Editing an antibody Fv against methylated-DNA--protein-cysteine methyltransferase

The target is a bacterial methylated-DNA--protein-cysteine methyltransferase: MNKKSFKDKVLEIVANIPKGSTMTYKEVAIAAKSPRAFRAVGTIMAHNFNPKIPCHRVIKSSGQIGNYNRGGERKKQAILKQEKAI

The starting Fv, with its heavy chain (HC) and light chain (LC) each numbered sequentially: VH: EVQLVQSGAEVKKPGSSVKVSCKASGGSFGFNFYSWVRQAPGQGLEWMGGIILLVDVINYAQKFQGRVTITADESTSTAYMELSSLRSEDTAVYYCARLPWSASSTPIWGQGTLVTVSS VL: NFMLTQPHSVSESPGKTVTISCTRSSGSIGSDYVYWYQQRPGSAPTTVIYRNNKRPSGVPDRFSGSIDSSSNSASLTISGLKTEDEADYYCQSSDLEKFLYVFGGGTKLTVL

This is the structural model for those sequences.
Amino acid sequence: MNKKSFKDKVLEIVANIPKGSTMTYKEVAIAAKSPRAFRAVGTIMAHNFNPKIPCHRVIKSSGQIGNYNRGGERKKQAILKQEKAI
Amino acid sequence: EVQLVQSGAEVKKPGSSVKVSCKASGGSFGFNFYSWVRQAPGQGLEWMGGIILLVDVINYAQKFQGRVTITADESTSTAYMELSSLRSEDTAVYYCARLPWSASSTPIWGQGTLVTVSS
Amino acid sequence: NFMLTQPHSVSESPGKTVTISCTRSSGSIGSDYVYWYQQRPGSAPTTVIYRNNKRPSGVPDRFSGSIDSSSNSASLTISGLKTEDEADYYCQSSDLEKFLYVFGGGTKLTVL
């Protein structure tokens, strides 16, 4: 029970993004105290299939939606629109 | 819709302390960055510091370091700012604000709390 | 840390265009987003521009924001000036890696 791993910090941060909000991969990395690790955030999101972790709420810093491992960019965009996040 | 409601105006003597509260409505209290911004009469906006519970961050502007303490209570969705060793120059309107830190967050301002420091 | 510098005051006639500058002292203006707030006497600030150049719902399209990396500054431009635009205007930016926030000194806009 020592320290939370970077992956655990990322998942906890993303779990707390409320419906109607988004964060960028870079913002998640900053919040996890590893500002340059945004590629690793992307990898963690791509491998997450736990539905309690709303990885669809993490988008590119450009504001583009980005890919989504449960139905691709169009599905992700549709969910975000339903949530009034975009 | 999110609202920030602050405690009422206060009159304080020099050397005392003041603690202003800011109650947030709406969910996700720990996700938001709550800042304190003051405005002396006829002067500009001055950021004092802020807190975000999600990532255990409390940060203060250098000018106020050592005199200001910012806290938050998630169970009551309330942020607090305490300023100690008050002087007449601390007479100001004190705003709480949710300031942006994520792509989707937007600024929300409380109504302001007038603190008057006089003998 | 950095500072944001604004002119103390600007004035212009109704119907004309005014630009209020916001110059960053160190680091790039493009490193973090710039926000613009309008404040009328006795009121809390309200947002007129967010994330450099976007307008909240209800803000007229005569308000616009821009970034100029060559002068390391942001600008708020108000065209078709109306008397109700008379207010104080503040720019705000940050260093989000440190959760450090900076306001410009403010600009009083007079519409004569």
């Amino acid at each position: 029970m020592n320290k939370k791993s970077f992956k655990d910090k990322v998942l906890e941060i993303v779990a707390n993004i409320p419906k109607g909000s988004t964060m960028t991969y870079k913002e998640v990395a900053i919040a996890a105290k590893s500002p340059r690790a945004f590629r690793a955030v992307g990898t963690i999101m791509a491998h997450n299939f736990n539905p309690k972790i709303p990885c669809h709420r993490v988008i590119k810093s450009s504001g583009q939606i980005g890919n989504y491992n449960r139905g691709g960019e169009r599905k992700k965009q549709a969910i975000l629109k339903q949530e009034k996040a975009i | 819709e999110v609202q920030l409601v602050q405690s009422g105006a206060e009159v304080k003597k020099p050397g005392s302390s003041v603690k202003v509260s800011c109650k947030a409505s709406g969910g996700s209290f720990g996700f938001n960055f709550y800042s304190w911004v003051r405005q002396a009469p006829g002067q500009g906006l001055e950021w004092m510091g802020g807190i975000i519970l999600l990532v255990d961050v409390i940060n203060y502007a250098q000018k106020f370091q050592g005199r200001v303490t910012i806290t938050a209570d998630e169970s009551t969705s309330t942020a607090y700012m305490e300023l100690s060793s008050l002087r007449s120059e601390d007479t100001a309107v004190y705003y709480c604000a949710r300031l942006p830190w994520s792509a989707s967050s937007t600024p929300i301002w409380g109504q302001g709390t007038l603190v008057t420091v006089s003998s | 840390n950095f500072m944001l510098t604004q002119p103390h005051s600007v004035s212009e006639s109704p119907g004309k265009t005014v630009t209020i500058s916001c110059t960053r002292s160190s680091g790039s203006i493009g490193s973090d987003y710039v926000y613009w707030y309008q404040q009328r006497p006795g009121s809390a600030p309200t947002t007129v521009i967010y994330r450099n150049n976007k307008r909240p719902s209800g803000v007229p399209d005569r308000f616009s924001g821009s970034i100029d990396s060559s002068s390391n500054s942001a600008s708020l431009t108000i065209s078709g000036l109306k008397t109700e635009d008379e207010a104080d205007y503040y720019c705000q930016s940050s260093d989000l890696e440190k959760f450090l926030y900076v306001f410009g000194g403010g600009t009083k806009l007079t519409v004569l």

All structures and effects on binding here are a prediction model's estimates, presumably sensible but never measured.

1. Q: What does HC Trp101Phe/Ser104Thr with LC Asp95Glu do? A: It is predicted to weaken binding, so the start remains the working design. Beforehand, HC Trp101 rests against target Met23 and Ala31, while HC Ser104 lies against target Ser21 and Thr22, hydrogen bonding to the latter's backbone. LC Asp95 has no stable contact. The variant cannot be placed reliably, and no single edit can be blamed.

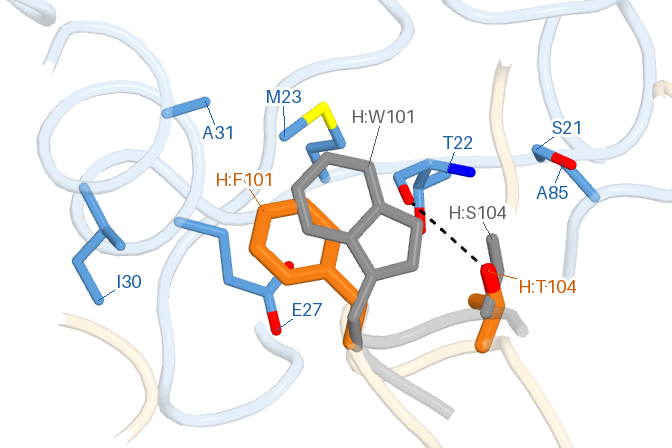
HC Trp101Phe/Ser104Thr near target Ser21, Thr22, Met23 and Ala31, with old side chains gray, new ones orange and target residues blue. The close-ups each come from a single predicted structure, whose polar contacts are dashed; the discussion ignores those that don't recur across predictions.

2. Q: How does HC Gly30Arg, in CDR-H1, fare? A: It brings a predicted gain and joins the working design. Glycine makes no lasting contact, whereas arginine grazes target Glu12 and Asn16. A positive charge near the glutamate may help, though such light contact is thin evidence.

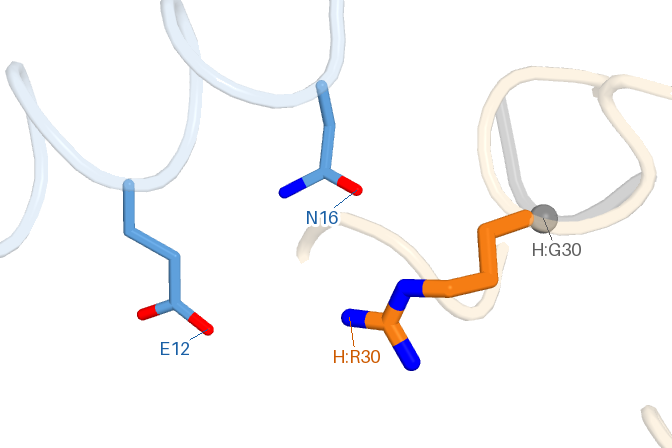
HC Gly30Arg beside target Glu12 and Asn16.

3. Q: What comes of HC Trp101Phe/Ala103Ser with LC Tyr33Asn? A: The set is predicted to strengthen binding, and all three edits are kept. In CDR-H3, Phe101 retains tryptophan's contacts with target Met23 and Ala31 and adds Ile30. HC Ser103 preserves alanine's backbone hydrogen bond to target Glu27, and LC position 33 stays out of steady contact. The smaller ring may suit this hydrophobic patch, but Trp101Phe also appears in trial 1, and neither trial isolates it.

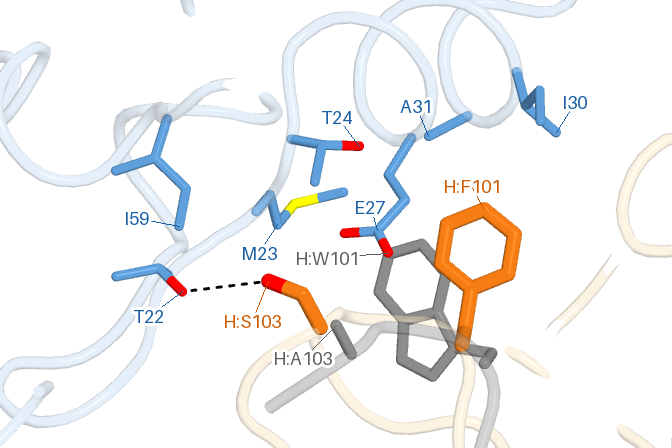
HC Trp101Phe/Ala103Ser with target Met23, Glu27, Ile30 and Ala31.

4. Q: What happens with HC Ser105Pro, in CDR-H3? A: The result is a predicted loss, and the edit is dropped. Serine has no regular partner, and proline only brushes target Ser21. Meanwhile, HC Phe101 loses target Ile30, and HC Ser104 stops packing against target Ser21 and Thr22. Proline restricts the backbone, which may pull these neighbours out of position.

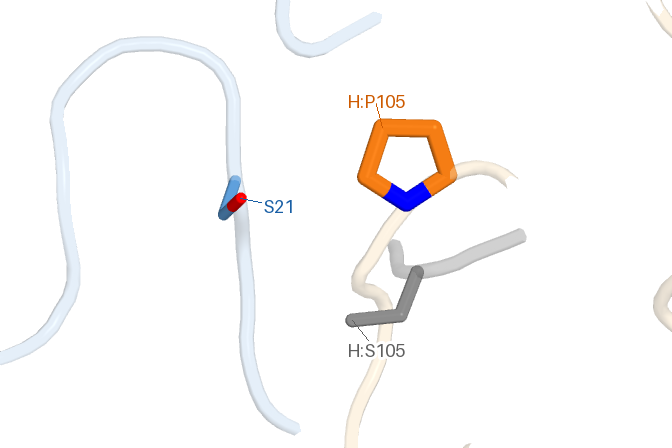
HC Ser105Pro next to target Ser21.

5. Q: What is the effect of HC Phe31Ser, in CDR-H1? A: Binding is predicted to weaken sharply, so phenylalanine stays. Its ring sits against target Ile17, Pro18 and Met23, while the serine variant has no dependable placement. A small polar side chain probably cannot cover this nonpolar surface.

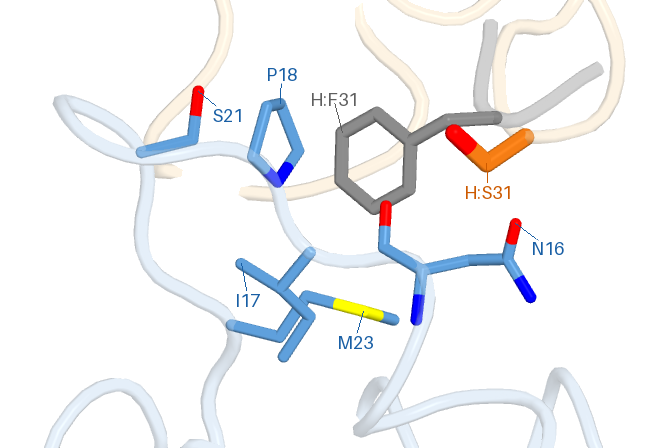
HC Phe31Ser, laid onto the earlier design's pose, near target Ile17, Pro18 and Met23.

6. Q: How does HC Phe101Pro compare with the working design? A: It gives a large predicted loss and is set aside. Proline keeps target Ile30 and Ala31 but trades Met23 for Glu27, and the binder shifts. HC Ser28 and Phe31 both leave target Pro18, the former hydrogen bonding to target Asn16 and the latter meeting Ile13. HC Leu54 loses target Asn16, and HC Arg30 nears the similarly charged target Lys4. Removing the aromatic ring while constraining the loop plausibly unsettles the whole fit.

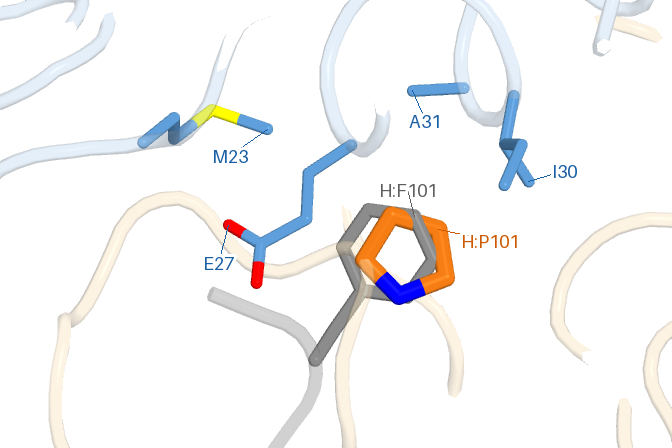
HC Phe101Pro among target Met23, Glu27, Ile30 and Ala31.

7. Q: And HC Phe101Ile? A: This is predicted to weaken binding, and phenylalanine is retained. Isoleucine merely skims target Met23 and Glu27, where the ring packs against Met23, Ile30 and Ala31. Hydrophobicity alone seems insufficient, since a shorter, branched side chain may not span the patch.

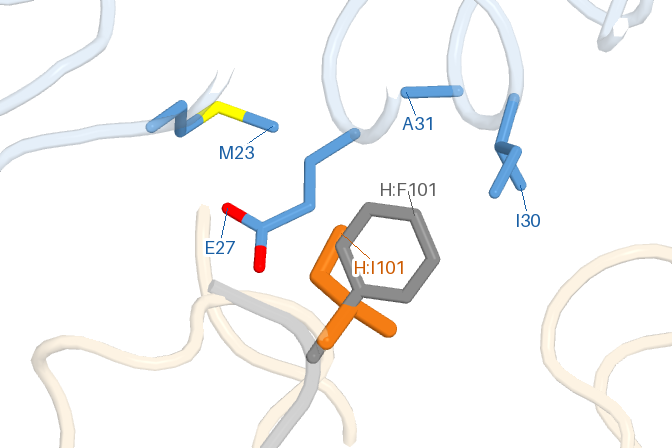
HC Phe101Ile facing target Met23, Glu27, Ile30 and Ala31.

8. Q: What does HC Ser105Leu change? A: A predicted gain carries it into the working design. Unlike serine, leucine lightly touches target Ser21. So does proline in trial 4, so that contact does not explain the result. Leucine may add nonpolar bulk without proline's backbone constraint.

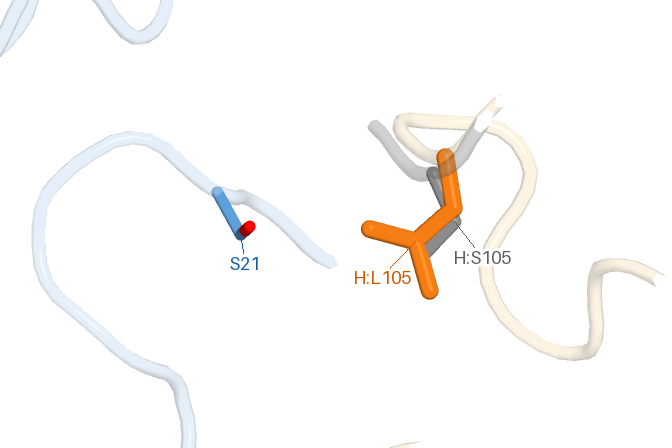
HC Ser105Leu next to target Ser21.

9. Q: With HC Leu105 in place, what does HC Phe101Pro do? A: It is predicted to weaken binding greatly and is not kept. Phenylalanine covers target Met23, Ile30 and Ala31, whereas the proline variant yields no convincing complex. Leucine nearby apparently cannot make up for the change.

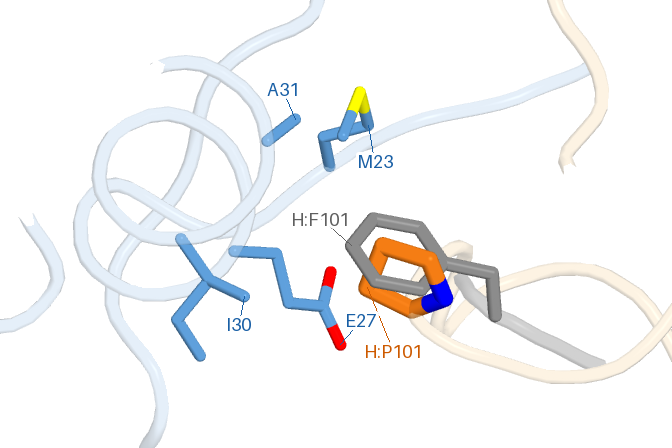
HC Phe101Pro with target Met23, Glu27, Ile30 and Ala31.

10. Q: What about LC Asn53Asp, in CDR-L2? A: Predicted binding is essentially unchanged, and the working design keeps asparagine. Neither residue engages the target steadily, so the added negative charge probably has little to attract or repel there.

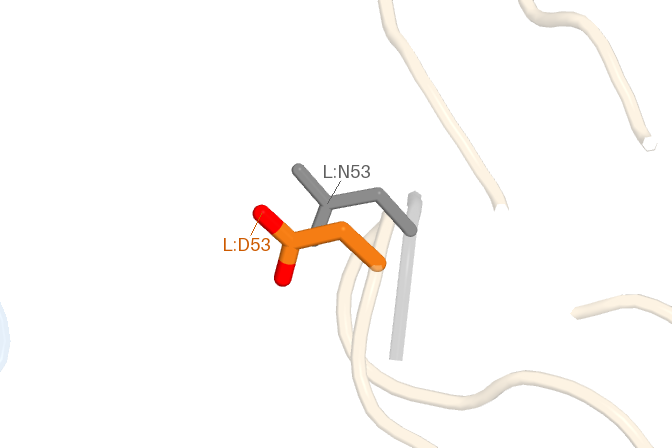
LC Asn53Asp, with no target residue near enough to draw.

11. Q: How does HC Val55Ala/Val57Thr/Ser102Asp turn out? A: A large predicted loss rules it out. In CDR-H2, Ala55 holds target Ala31 but lacks valine's contact with Ile13, while position 57 grazes target Lys33 either way. HC Ser102 hydrogen bonds to the target Thr22 backbone; aspartate instead lies against target Lys26 and bonds to Ser61. HC Phe101 also loses target Met23 and Ala31, and HC Ser104 its bond to target Thr22. Reduced packing and a rearranged CDR-H3 could both contribute, but the edits are not tested separately.

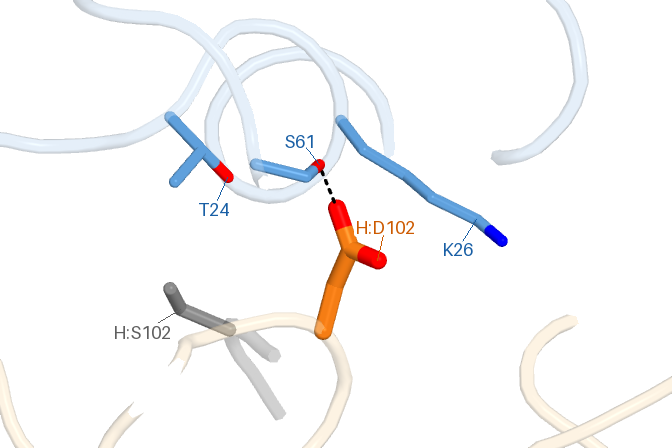
HC Ser102Asp near target Thr24, Lys26 and Ser61, with the old binder laid onto the new pose.

12. Q: What follows from HC Ser103Glu? A: The predicted loss is large, and serine stays. In the working design, Ser103 now makes both a backbone and a side-chain hydrogen bond to target Glu27. Glutamate keeps the backbone bond but puts two negative charges together, a likely source of repulsion. HC Ser102 gains a bond to target Glu27, while HC Phe31 loses target Ser21.

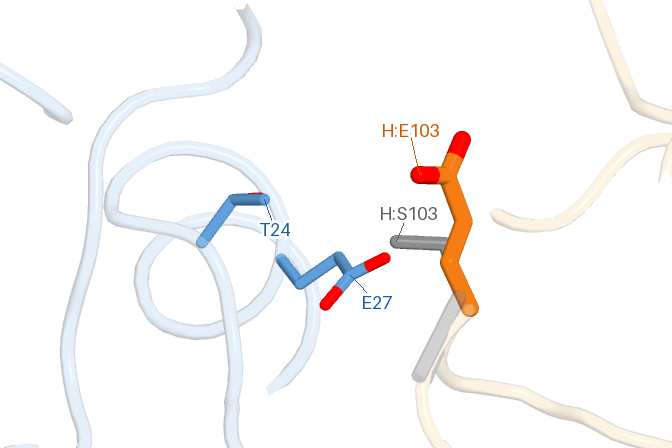
HC Ser103Glu beside target Thr24 and Glu27.

13. Q: What is the outcome of HC Arg30Tyr/Phe31Ser/Val55Leu? A: The combination is predicted to weaken binding severely and is discarded. Before the edits, HC Arg30 brushes target Glu12 and Asn16, HC Phe31 covers target Ile17, Pro18, Ser21 and Met23, and HC Val55 meets target Ile13 and Ala31. Afterwards, no trustworthy arrangement emerges. Given trial 5, Phe31Ser could account for this alone, leaving the effects of the other two edits unknown.

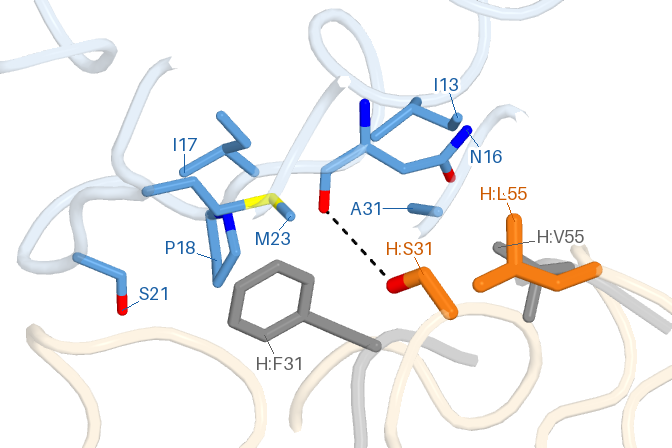
HC Phe31Ser/Val55Leu with target Ile13, Ile17, Pro18, Met23 and Ala31.

14. Q: How does HC Ser28Leu, in CDR-H1, perform? A: Predicted binding stays about level, and the edit is not adopted. Serine and leucine both lean on target Pro18, and the larger side chain finds no further partner. Extra bulk here seems tolerated but unrewarded.

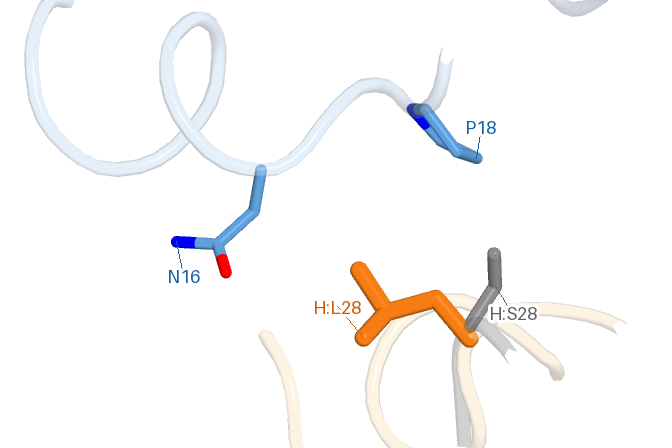
HC Ser28Leu near target Asn16 and Pro18.

15. Q: What results from HC Leu105Met/Thr106Ala with LC Asn53Asp? A: There is a predicted loss, so the working design stands. Methionine gives up leucine's faint contact with target Ser21, and the other two positions have no steady contact before or after. HC Phe31 also loses target Ser21, and HC Phe101 loses target Ile30. Since LC Asn53Asp alone changes little, the HC edits are the likelier cause, perhaps by altering the shape of CDR-H3.

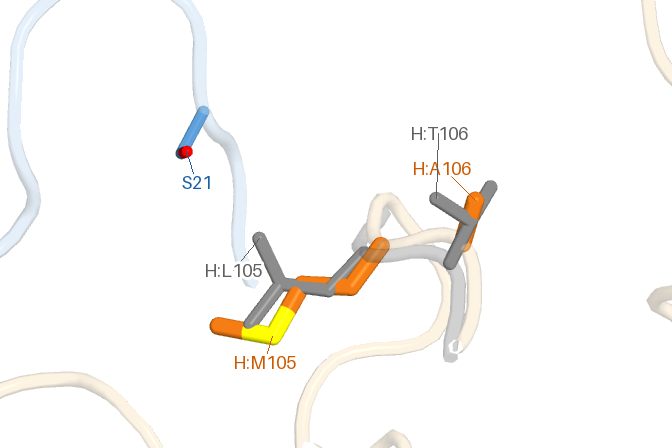
HC Leu105Met/Thr106Ala near target Ser21.

The best design overall carries HC Gly30Arg/Trp101Phe/Ala103Ser/Ser105Leu and LC Tyr33Asn. It shows a large predicted gain over the start, and its interface is modelled with moderate confidence.

Its sequence: VH: EVQLVQSGAEVKKPGSSVKVSCKASGGSFRFNFYSWVRQAPGQGLEWMGGIILLVDVINYAQKFQGRVTITADESTSTAYMELSSLRSEDTAVYYCARLPFSSSLTPIWGQGTLVTVSS VL: NFMLTQPHSVSESPGKTVTISCTRSSGSIGSDNVYWYQQRPGSAPTTVIYRNNKRPSGVPDRFSGSIDSSSNSASLTISGLKTEDEADYYCQSSDLEKFLYVFGGGTKLTVL

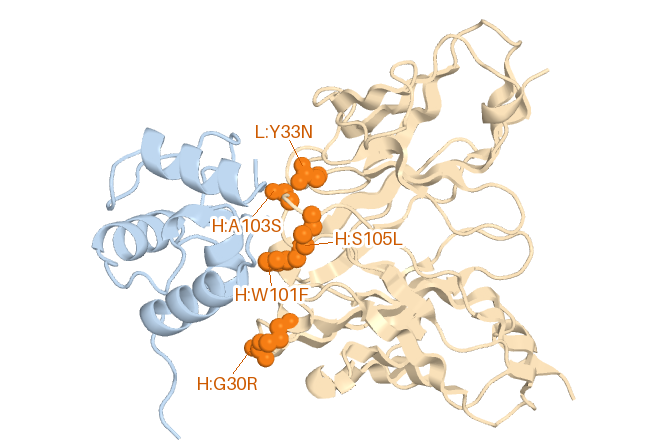
The whole final complex, with the target pale blue, the binder pale orange and side chains that differ from the start as orange spheres.

Against this target, the predictions favor two aromatic anchors around its Met23. HC Phe31 also covers target Ile17, Pro18 and Ser21, while HC Phe101 reaches the helical target residues Ile30 and Ala31. Further packing comes from HC Leu54 on target Ile13 and Asn16, HC Val55 on target Ile13 and Ala31, and LC Glu97 on target Ile30 and Pro35, though no trial isolates these positions. HC position 28 accepts serine or leucine against target Pro18.

They also favor small, neutral hydrogen bonding residues in CDR-H3, with Ser102 and Ser104 facing the target Thr22 backbone and Ser103 facing target Glu27. At the margins, HC Arg30 and Leu105 each bring a predicted gain despite little contact. The changes to avoid, by these predictions, are replacing either anchor with a smaller nonaromatic residue, putting proline at HC 101 or 105, and placing a negative charge beside target Glu27.